Researcher: The binder covers an exposed strand of the target and the helix surfaces beside it. The target is a NifU family SUF system FeS assembly protein from Lactobacillales, and the binder is a 66-residue miniprotein.

Target sequence: MSLNKLNRMDQLYKAVIVERSTHPKHRGQLAEATHEFTLLNPSCGDTVYVQIQVVDQRVEAVCFNGEGCAISMASADIMAEVLQGKTLEEAEQLIEDFNALVQGQPVAHLNQLGEAQAIEGVRQFPARIRCAQLAWKAFQQAVDEDEVE

Starting binder: DDDWVKSARIRDPDGRRVTARAVPPEDAPPERPSREGLSPRARRFLRRFAERMARQRARWVATVED

The two are predicted to dock like this:
Amino acid sequence: MSLNKLNRMDQLYKAVIVERSTHPKHRGQLAEATHEFTLLNPSCGDTVYVQIQVVDQRVEAVCFNGEGCAISMASADIMAEVLQGKTLEEAEQLIEDFNALVQGQPVAHLNQLGEAQAIEGVRQFPARIRCAQLAWKAFQQAVDEDEVE
Amino acid sequence: DDDWVKSARIRDPDGRRVTARAVPPEDAPPERPSREGLSPRARRFLRRFAERMARQRARWVATVED
């Protein structure tokens, strides 16, 4: 792999992080939230607050808030965009796919990750993988509370 | 890997909101949160939250809104 290709991948990753951390589409509050969850990463103090509206097993809306590094905030915004509109089953699969992506494991539905594919670049910085995962973990924890058999 | 759980909330199908939140010991109420009159789903939610708080060694509070 040439140095020019590595620089392009790194620049794409950085550009996505800067764009979504500074101009988020899904930061805010959700009055009709059915599930909410707040996680803190104790290593760096990043906090992500996720609000989700689930109707008939479908993720109708997702918002986030919080404070943290650009990676945590950008990943939260991308997570909201990717998971909104999905069924809970699809969302759980995509969370597994995202975790596999950032850990360097095979990804079953790569195209469905959309812009989250760019977060693969976080693998260059292993200490930051936790930052990228924080919002996706918060979403998973939130919807696990609602599982009714 | 030990991300810290700060709060959670569910909304029951009946529209009630059940919120649970970790608090410092000085902000914890003297009595434990009551589960009287809660649905089975709300009771399960609070039990799971309590288990998380025990794992984190954190005190917590709950509120229920109609």

How do they meet?

Modeller: The binder's first strand pairs with the target strand from Thr34 to Leu40. Its opening loop reaches the target's Arg130, Leu134 and Lys137, and its helix faces the acidic stretch from Asp144 to Asp146. None of these binders has been made or assayed, so all structures and binding effects are predictions.

Researcher: Take the binder mutation R44N. Arg44, in the helix, has no lasting contact with the target.

Modeller: Predicted affinity is far lower, and the mutant has no reliable docking position, so the starting design remains the current lead. Contacts don't explain this. Asparagine may weaken the helix, or losing positive charge near the target's acidic tail may matter.

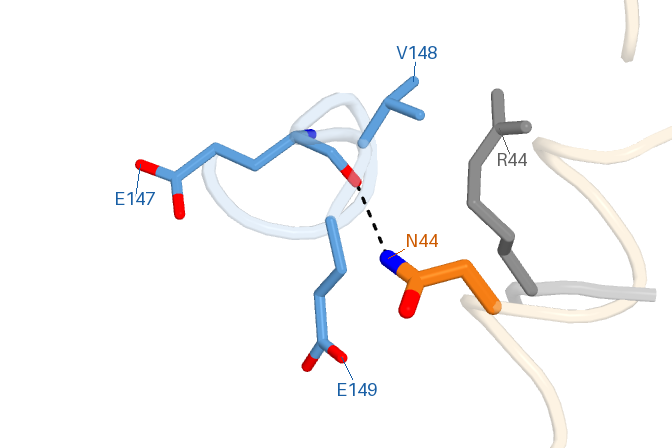
R44N near the target's Glu147, Val148 and Glu149, with the old side chain gray, the new one orange and target residues blue. Each close-up shows one of several predicted models, with close polar atoms joined by dashes; the text follows the consensus of the predictions, so the two can differ.

Researcher: What about D3K, K6E and R41E together? The binder's Asp3 touches the target's Leu39 and Leu134 and forms salt bridges with Arg130 and Lys137. Lys6 pairs with target Thr38 and touches Leu40, while Arg41 bridges to target Asp146.

Modeller: The predicted effect is strongly negative, with no dependable complex. The reversals at positions 3 and 41 probably bring like charges together, but the three mutations cannot be separated.

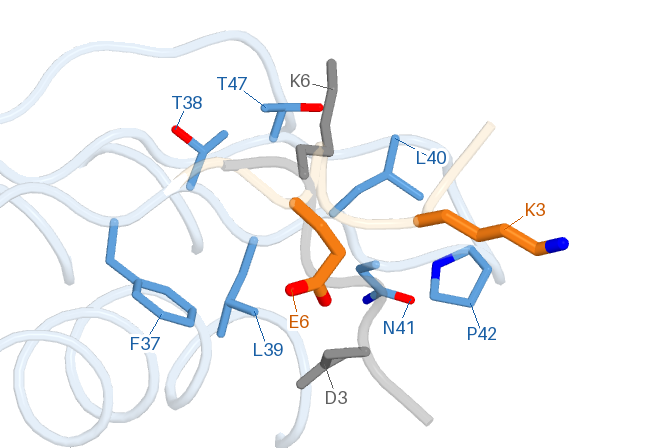
D3K and K6E laid onto the earlier pose, beside target residues Phe37 to Pro42.

Researcher: And F45Y, R48P and R52Y, in the binder helix? Phe45 rests on the target's Glu145, Arg48 hydrogen-bonds to its Asp144 backbone, and Arg52 contacts its Phe37, Gln141 and Glu145.

Modeller: This mutant is far inferior by the score and cannot be placed with confidence. Proline tends to break helices, and two arginines leave an acidic surface. Either could contribute.

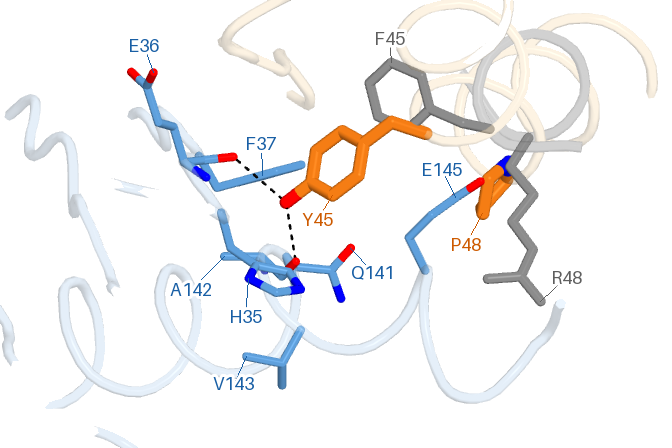
F45Y and R48P near the target's Phe37, Gln141 and Glu145.

Researcher: R17Q changes a residue in the binder's second strand that makes no regular target contact.

Modeller: It is predicted to impair binding severely. Gln17 grazes the target's Ala33, and binder Trp4 gains target Pro42, but binder Asp3 loses its hold on Arg130 and Leu134. Why these distant contacts change is unclear.

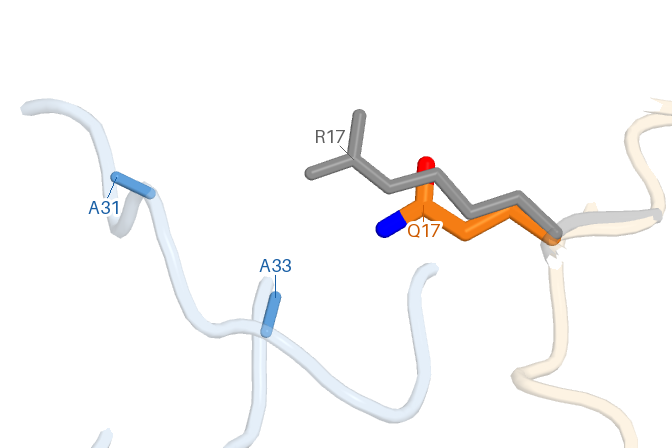
R17Q beside the target's Ala31 and Ala33.

Researcher: How do R9H and F45L fare? The binder's Arg9 has a backbone bond, packing and a salt bridge with target Glu36, and Phe45 lies against target Glu145.

Modeller: Predicted affinity is lower, and the binder shifts. His9 still has a backbone bond to Glu36 but no salt bridge, and it touches the target's Thr38 and Tyr49. Leu45 moves to target Thr34, while binder Asp3 leaves Leu39, Leu134 and Lys137. Either original side chain may help hold the alignment.

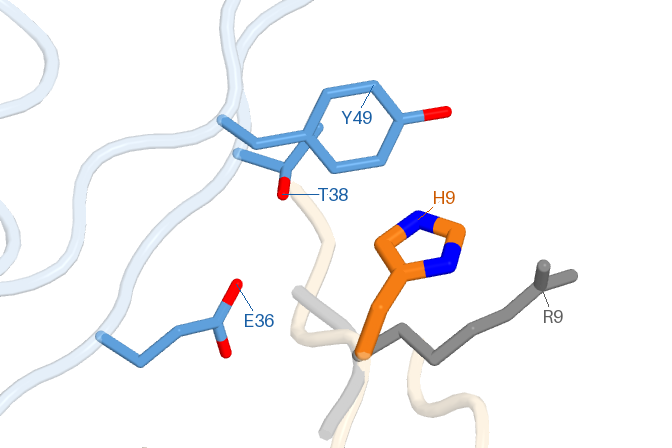
R9H with the target's Glu36, Thr38 and Tyr49, the old binder laid onto the new pose.

Researcher: Consider A8V with R41W. The binder's Ala8 sits against target Phe37, and Arg41 pairs with target Asp146.

Modeller: The predicted effect is negative and large, and no convincing pose emerges. Valine may crowd Phe37, and tryptophan is bulky and cannot form the salt bridge. Neither is tested alone.

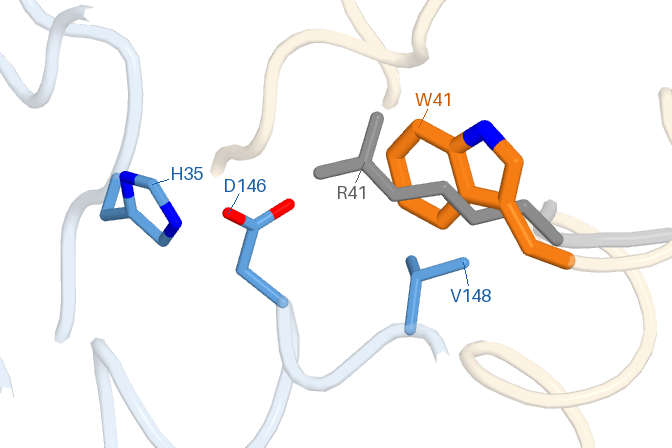
R41W laid onto the earlier pose, near the target's His35, Asp146 and Val148.

Researcher: What does D3S do? The binder's Asp3 lies between the target's Leu39 and Leu134, bridging to Arg130 and Lys137.

Modeller: The mutant is much inferior by the score, without a trustworthy placement. Serine probably offers too little here, having neither charge for the basic residues nor bulk for the leucines.

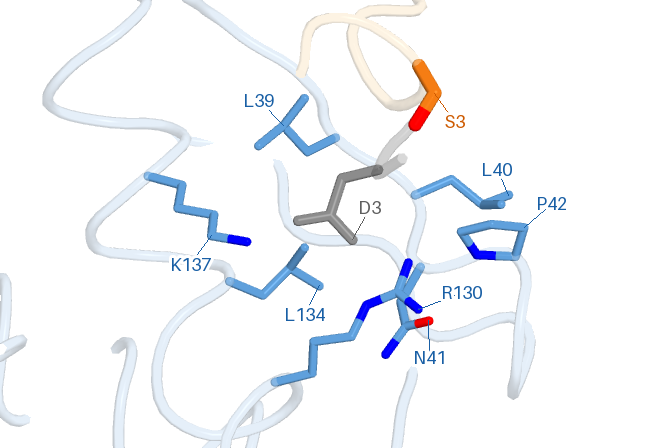
D3S laid onto the earlier pose, among the target's Leu39, Arg130, Leu134 and Lys137.

Researcher: R17N returns to the binder's Arg17, which has no persistent partner on the target.

Modeller: It is predicted to impair binding, though less than glutamine does. Asn17 finds no partner either, and binder Asp3 loses target Leu134. Both replacements remove a positive charge, which might matter at a distance against this acidic target.

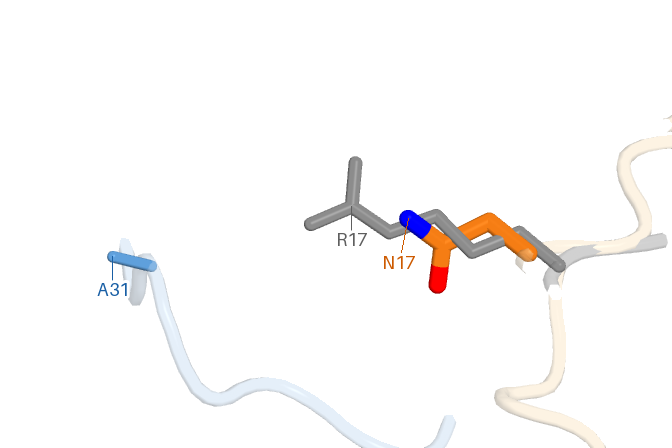
R17N near the target's Ala31.

Researcher: And F45K, replacing the binder ring that rests on target Glu145?

Modeller: Predicted affinity is much lower, and the docking becomes uncertain. A nearby glutamate is evidently not enough to favor lysine. The phenyl ring may supply packing that supports both the binder's fold and the interface.

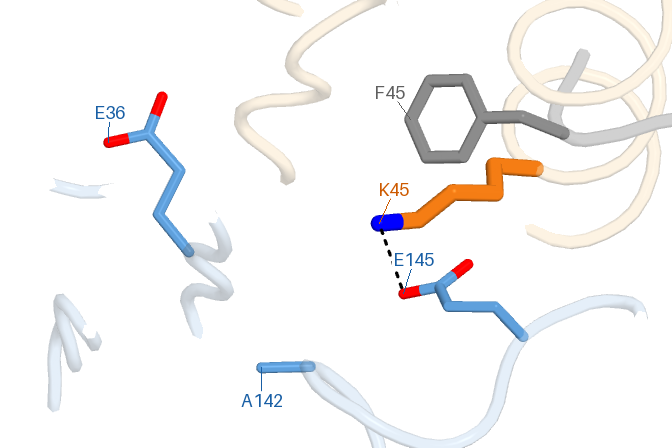
F45K near the target's Glu36, Ala142 and Glu145.

Researcher: What about K6I? The binder's Lys6 pairs backbones with target Thr38 and lies across Thr38 and Leu40.

Modeller: The predicted effect is positive, and this mutant becomes the current lead. Ile6 keeps those contacts, binder Trp4 gains target Pro42, and binder Arg17 bonds to the target's Ala31 backbone. Isoleucine favors strands and probably suits the nonpolar Leu40 better than lysine does.

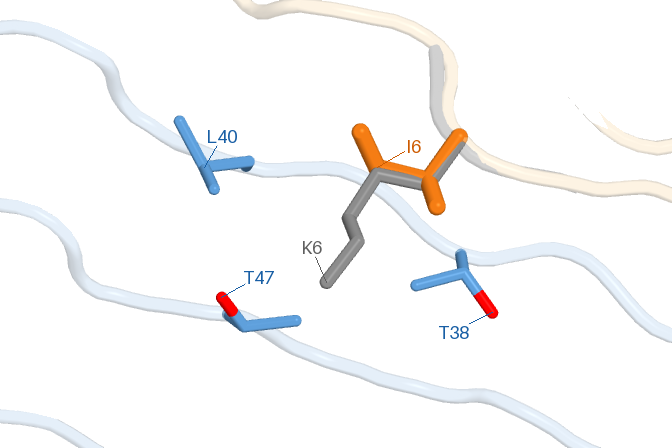
K6I with the target's Thr38, Leu40 and Thr47.

Researcher: On that background, how does D2P do? The binder's Asp2 only brushes the target's Pro42 and Arg130.

Modeller: The score is essentially unchanged, so the current lead stays. Pro2 makes a backbone hydrogen bond with Arg130, but an added contact at a probably mobile chain end need not bring a gain.

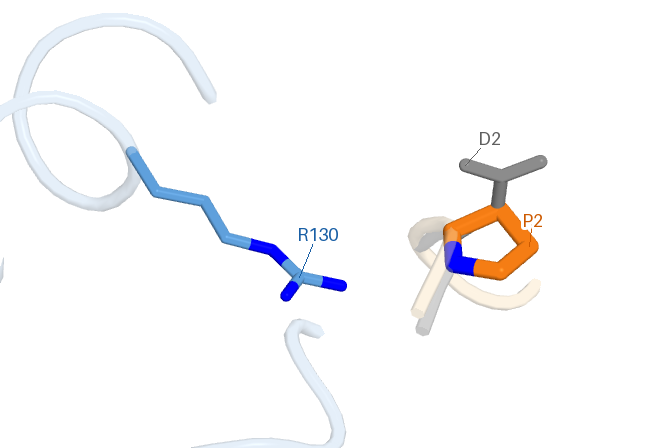
D2P beside the target's Arg130.

Researcher: Now S7Q with A8Y. The binder's Ser7 bonds to target Thr38, partly through backbone pairing, and Ala8 meets target Phe37.

Modeller: They are predicted to impair binding greatly, leaving no credible pose. Tyrosine may be too large against Phe37, as valine may have been, although position 8 never changes alone.

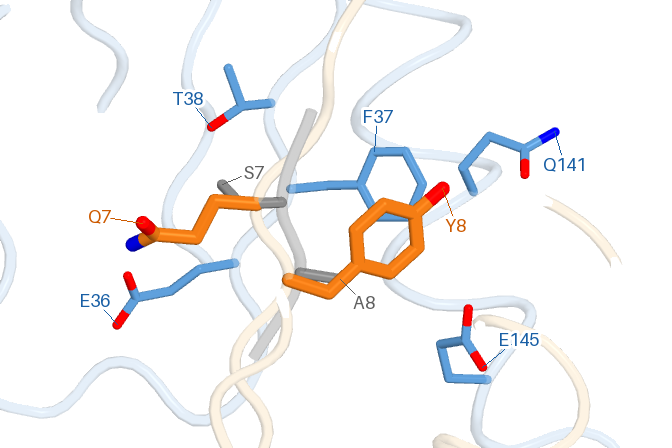
S7Q and A8Y laid onto the earlier pose, near the target's Glu36, Phe37 and Thr38.

Researcher: What of I6V, S7T and R41L? The binder's Ile6 touches target Thr38 and Leu40, Ser7 bonds to Thr38, and Arg41 engages target His35 and Asp146.

Modeller: Predicted affinity is about the same, and none is kept. Both strand residues retain their backbone pairing, but Val6 loses Leu40 and Thr7 lacks serine's extra hydrogen bond. Leu41 merely skims the target's Glu145 and Asp146. The salt bridge seems dispensable here, unless the mutations offset one another.

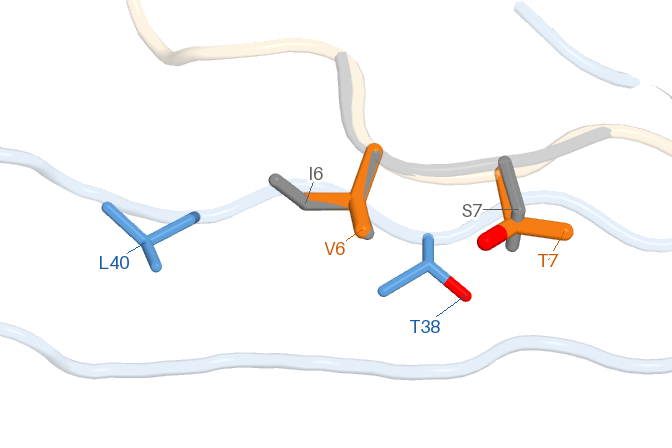
S7T and I6V with the target's Thr38 and Leu40.

Researcher: And S7D alone, at the binder serine bonded to target Thr38?

Modeller: The predicted effect is neutral, so the current lead stands. Asp7 preserves the bonds to Thr38, though binder Arg17 releases target Ala31. A short polar side chain seems sufficient here.

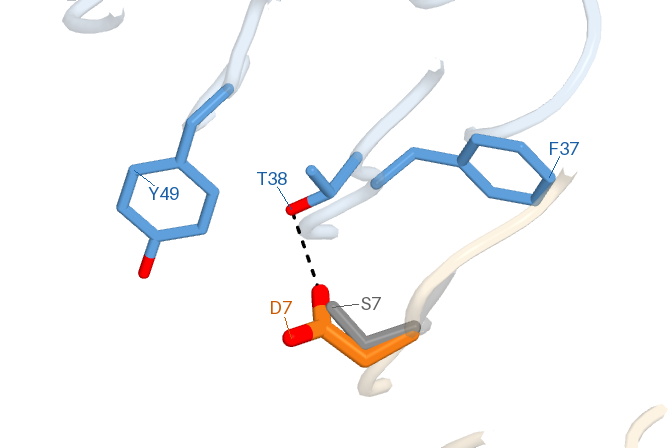
S7D near the target's Phe37, Thr38 and Tyr49.

Researcher: Take D3F with W4R. In the current lead, Asp3 bridges to the target's Arg130 and Lys137 and touches Leu134. Trp4 pairs with target Leu40 and rests on it and Pro42.

Modeller: This mutant is superior by the score and takes over as the current lead. Phe3 nestles among the target's Leu39, Asn41, Arg130, Gln133, Leu134 and Lys137. Arg4 keeps tryptophan's contacts, while binder Arg17 loses target Ala31. A ring packed against leucines and the carbon chains of basic residues plausibly replaces the salt bridges, but neither mutation is isolated.

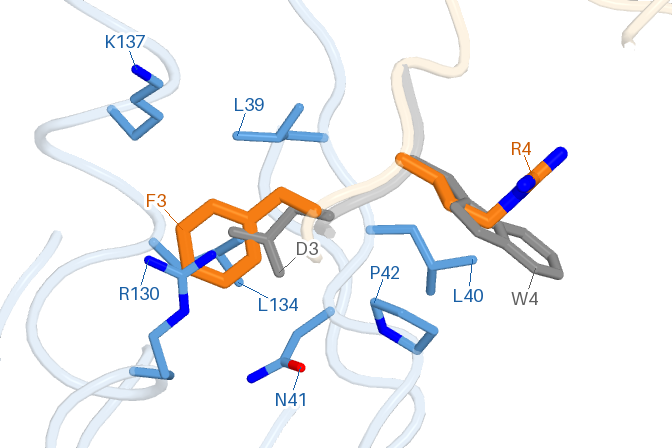
D3F and W4R among the target's Leu39, Leu40, Pro42, Arg130, Leu134 and Lys137.

Researcher: What does R4L do? The binder's Arg4 pairs backbones with target Leu40 and lies on Leu40 and Pro42.

Modeller: Predicted affinity hardly moves, and arginine stays. Leu4 makes the same contacts, suggesting that backbone pairing and some carbon surface matter more here than charge.

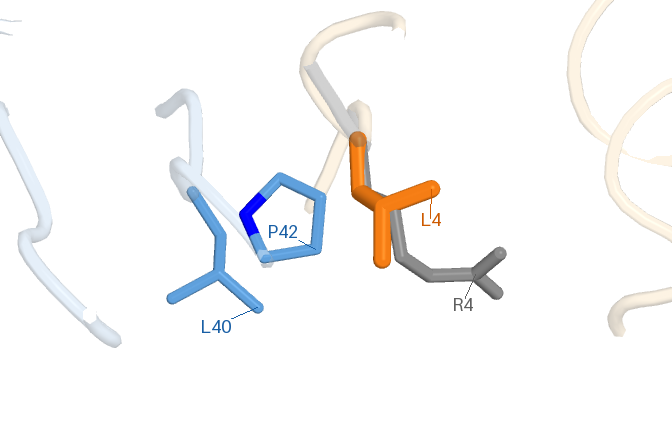
R4L against the target's Leu40 and Pro42.

Researcher: How about D2P, V18I and R41K? The binder's Asp2 grazes target Pro42 and Arg130, Val18 has no lasting target contact, and Arg41 now hydrogen-bonds to target His35.

Modeller: Together they are predicted to improve binding, and all are kept. Pro2 lies against Arg130, Ile18 stays off the target, and Lys41 forms a salt bridge with target Asp146. That bridge or better packing within the binder could contribute. D2P alone was neutral on an earlier lead, and the credit cannot be divided.

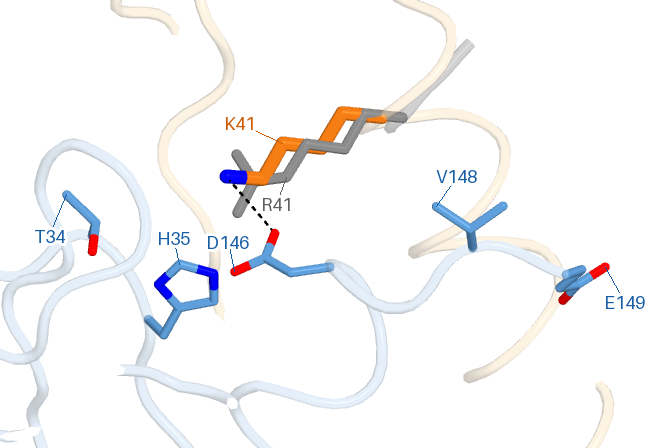
R41K near the target's Thr34, His35 and Asp146.

Researcher: Which design is best overall?

Modeller: That last mutant, carrying D2P, D3F, W4R, K6I, V18I and R41K. It is far superior to the start by the score, and its interface is modelled with confidence.

Final binder: DPFRVISARIRDPDGRRITARAVPPEDAPPERPSREGLSPKARRFLRRFAERMARQRARWVATVED

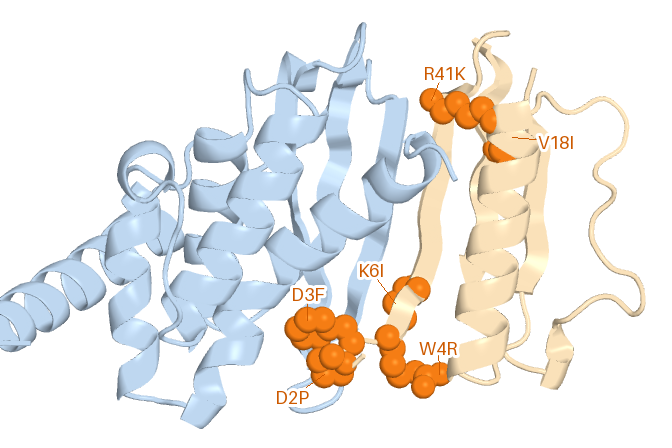
The final complex, with the target pale blue, the binder pale orange and side chains that differ from the start as orange spheres.

Researcher: So what does this target want from a binder?

Modeller: The predictions favor a strand paired with the target's Thr34, Glu36, Thr38 and Leu40. On the binder, that means isoleucine at 6, a short polar residue at 7, and probably alanine at 8 and arginine at 9, with Val5 against target Phe37 and Leu39. Position 4 accepts arginine or leucine. At 3, the best designs put phenylalanine beside target Leu39 and Leu134.

In the binder helix, the favored arrangement has Phe45 on target Glu145, with Arg48, Arg52 and, less critically, Lys41 facing the acidic tail. The predictions argue against serine at 3, lysine at 45, and trading Arg17 or Arg44 for the neutral amides tried, despite their sparse contacts. Charge reversals, bulk at 8 and proline within the helix also look risky, though that evidence comes only from combined mutations.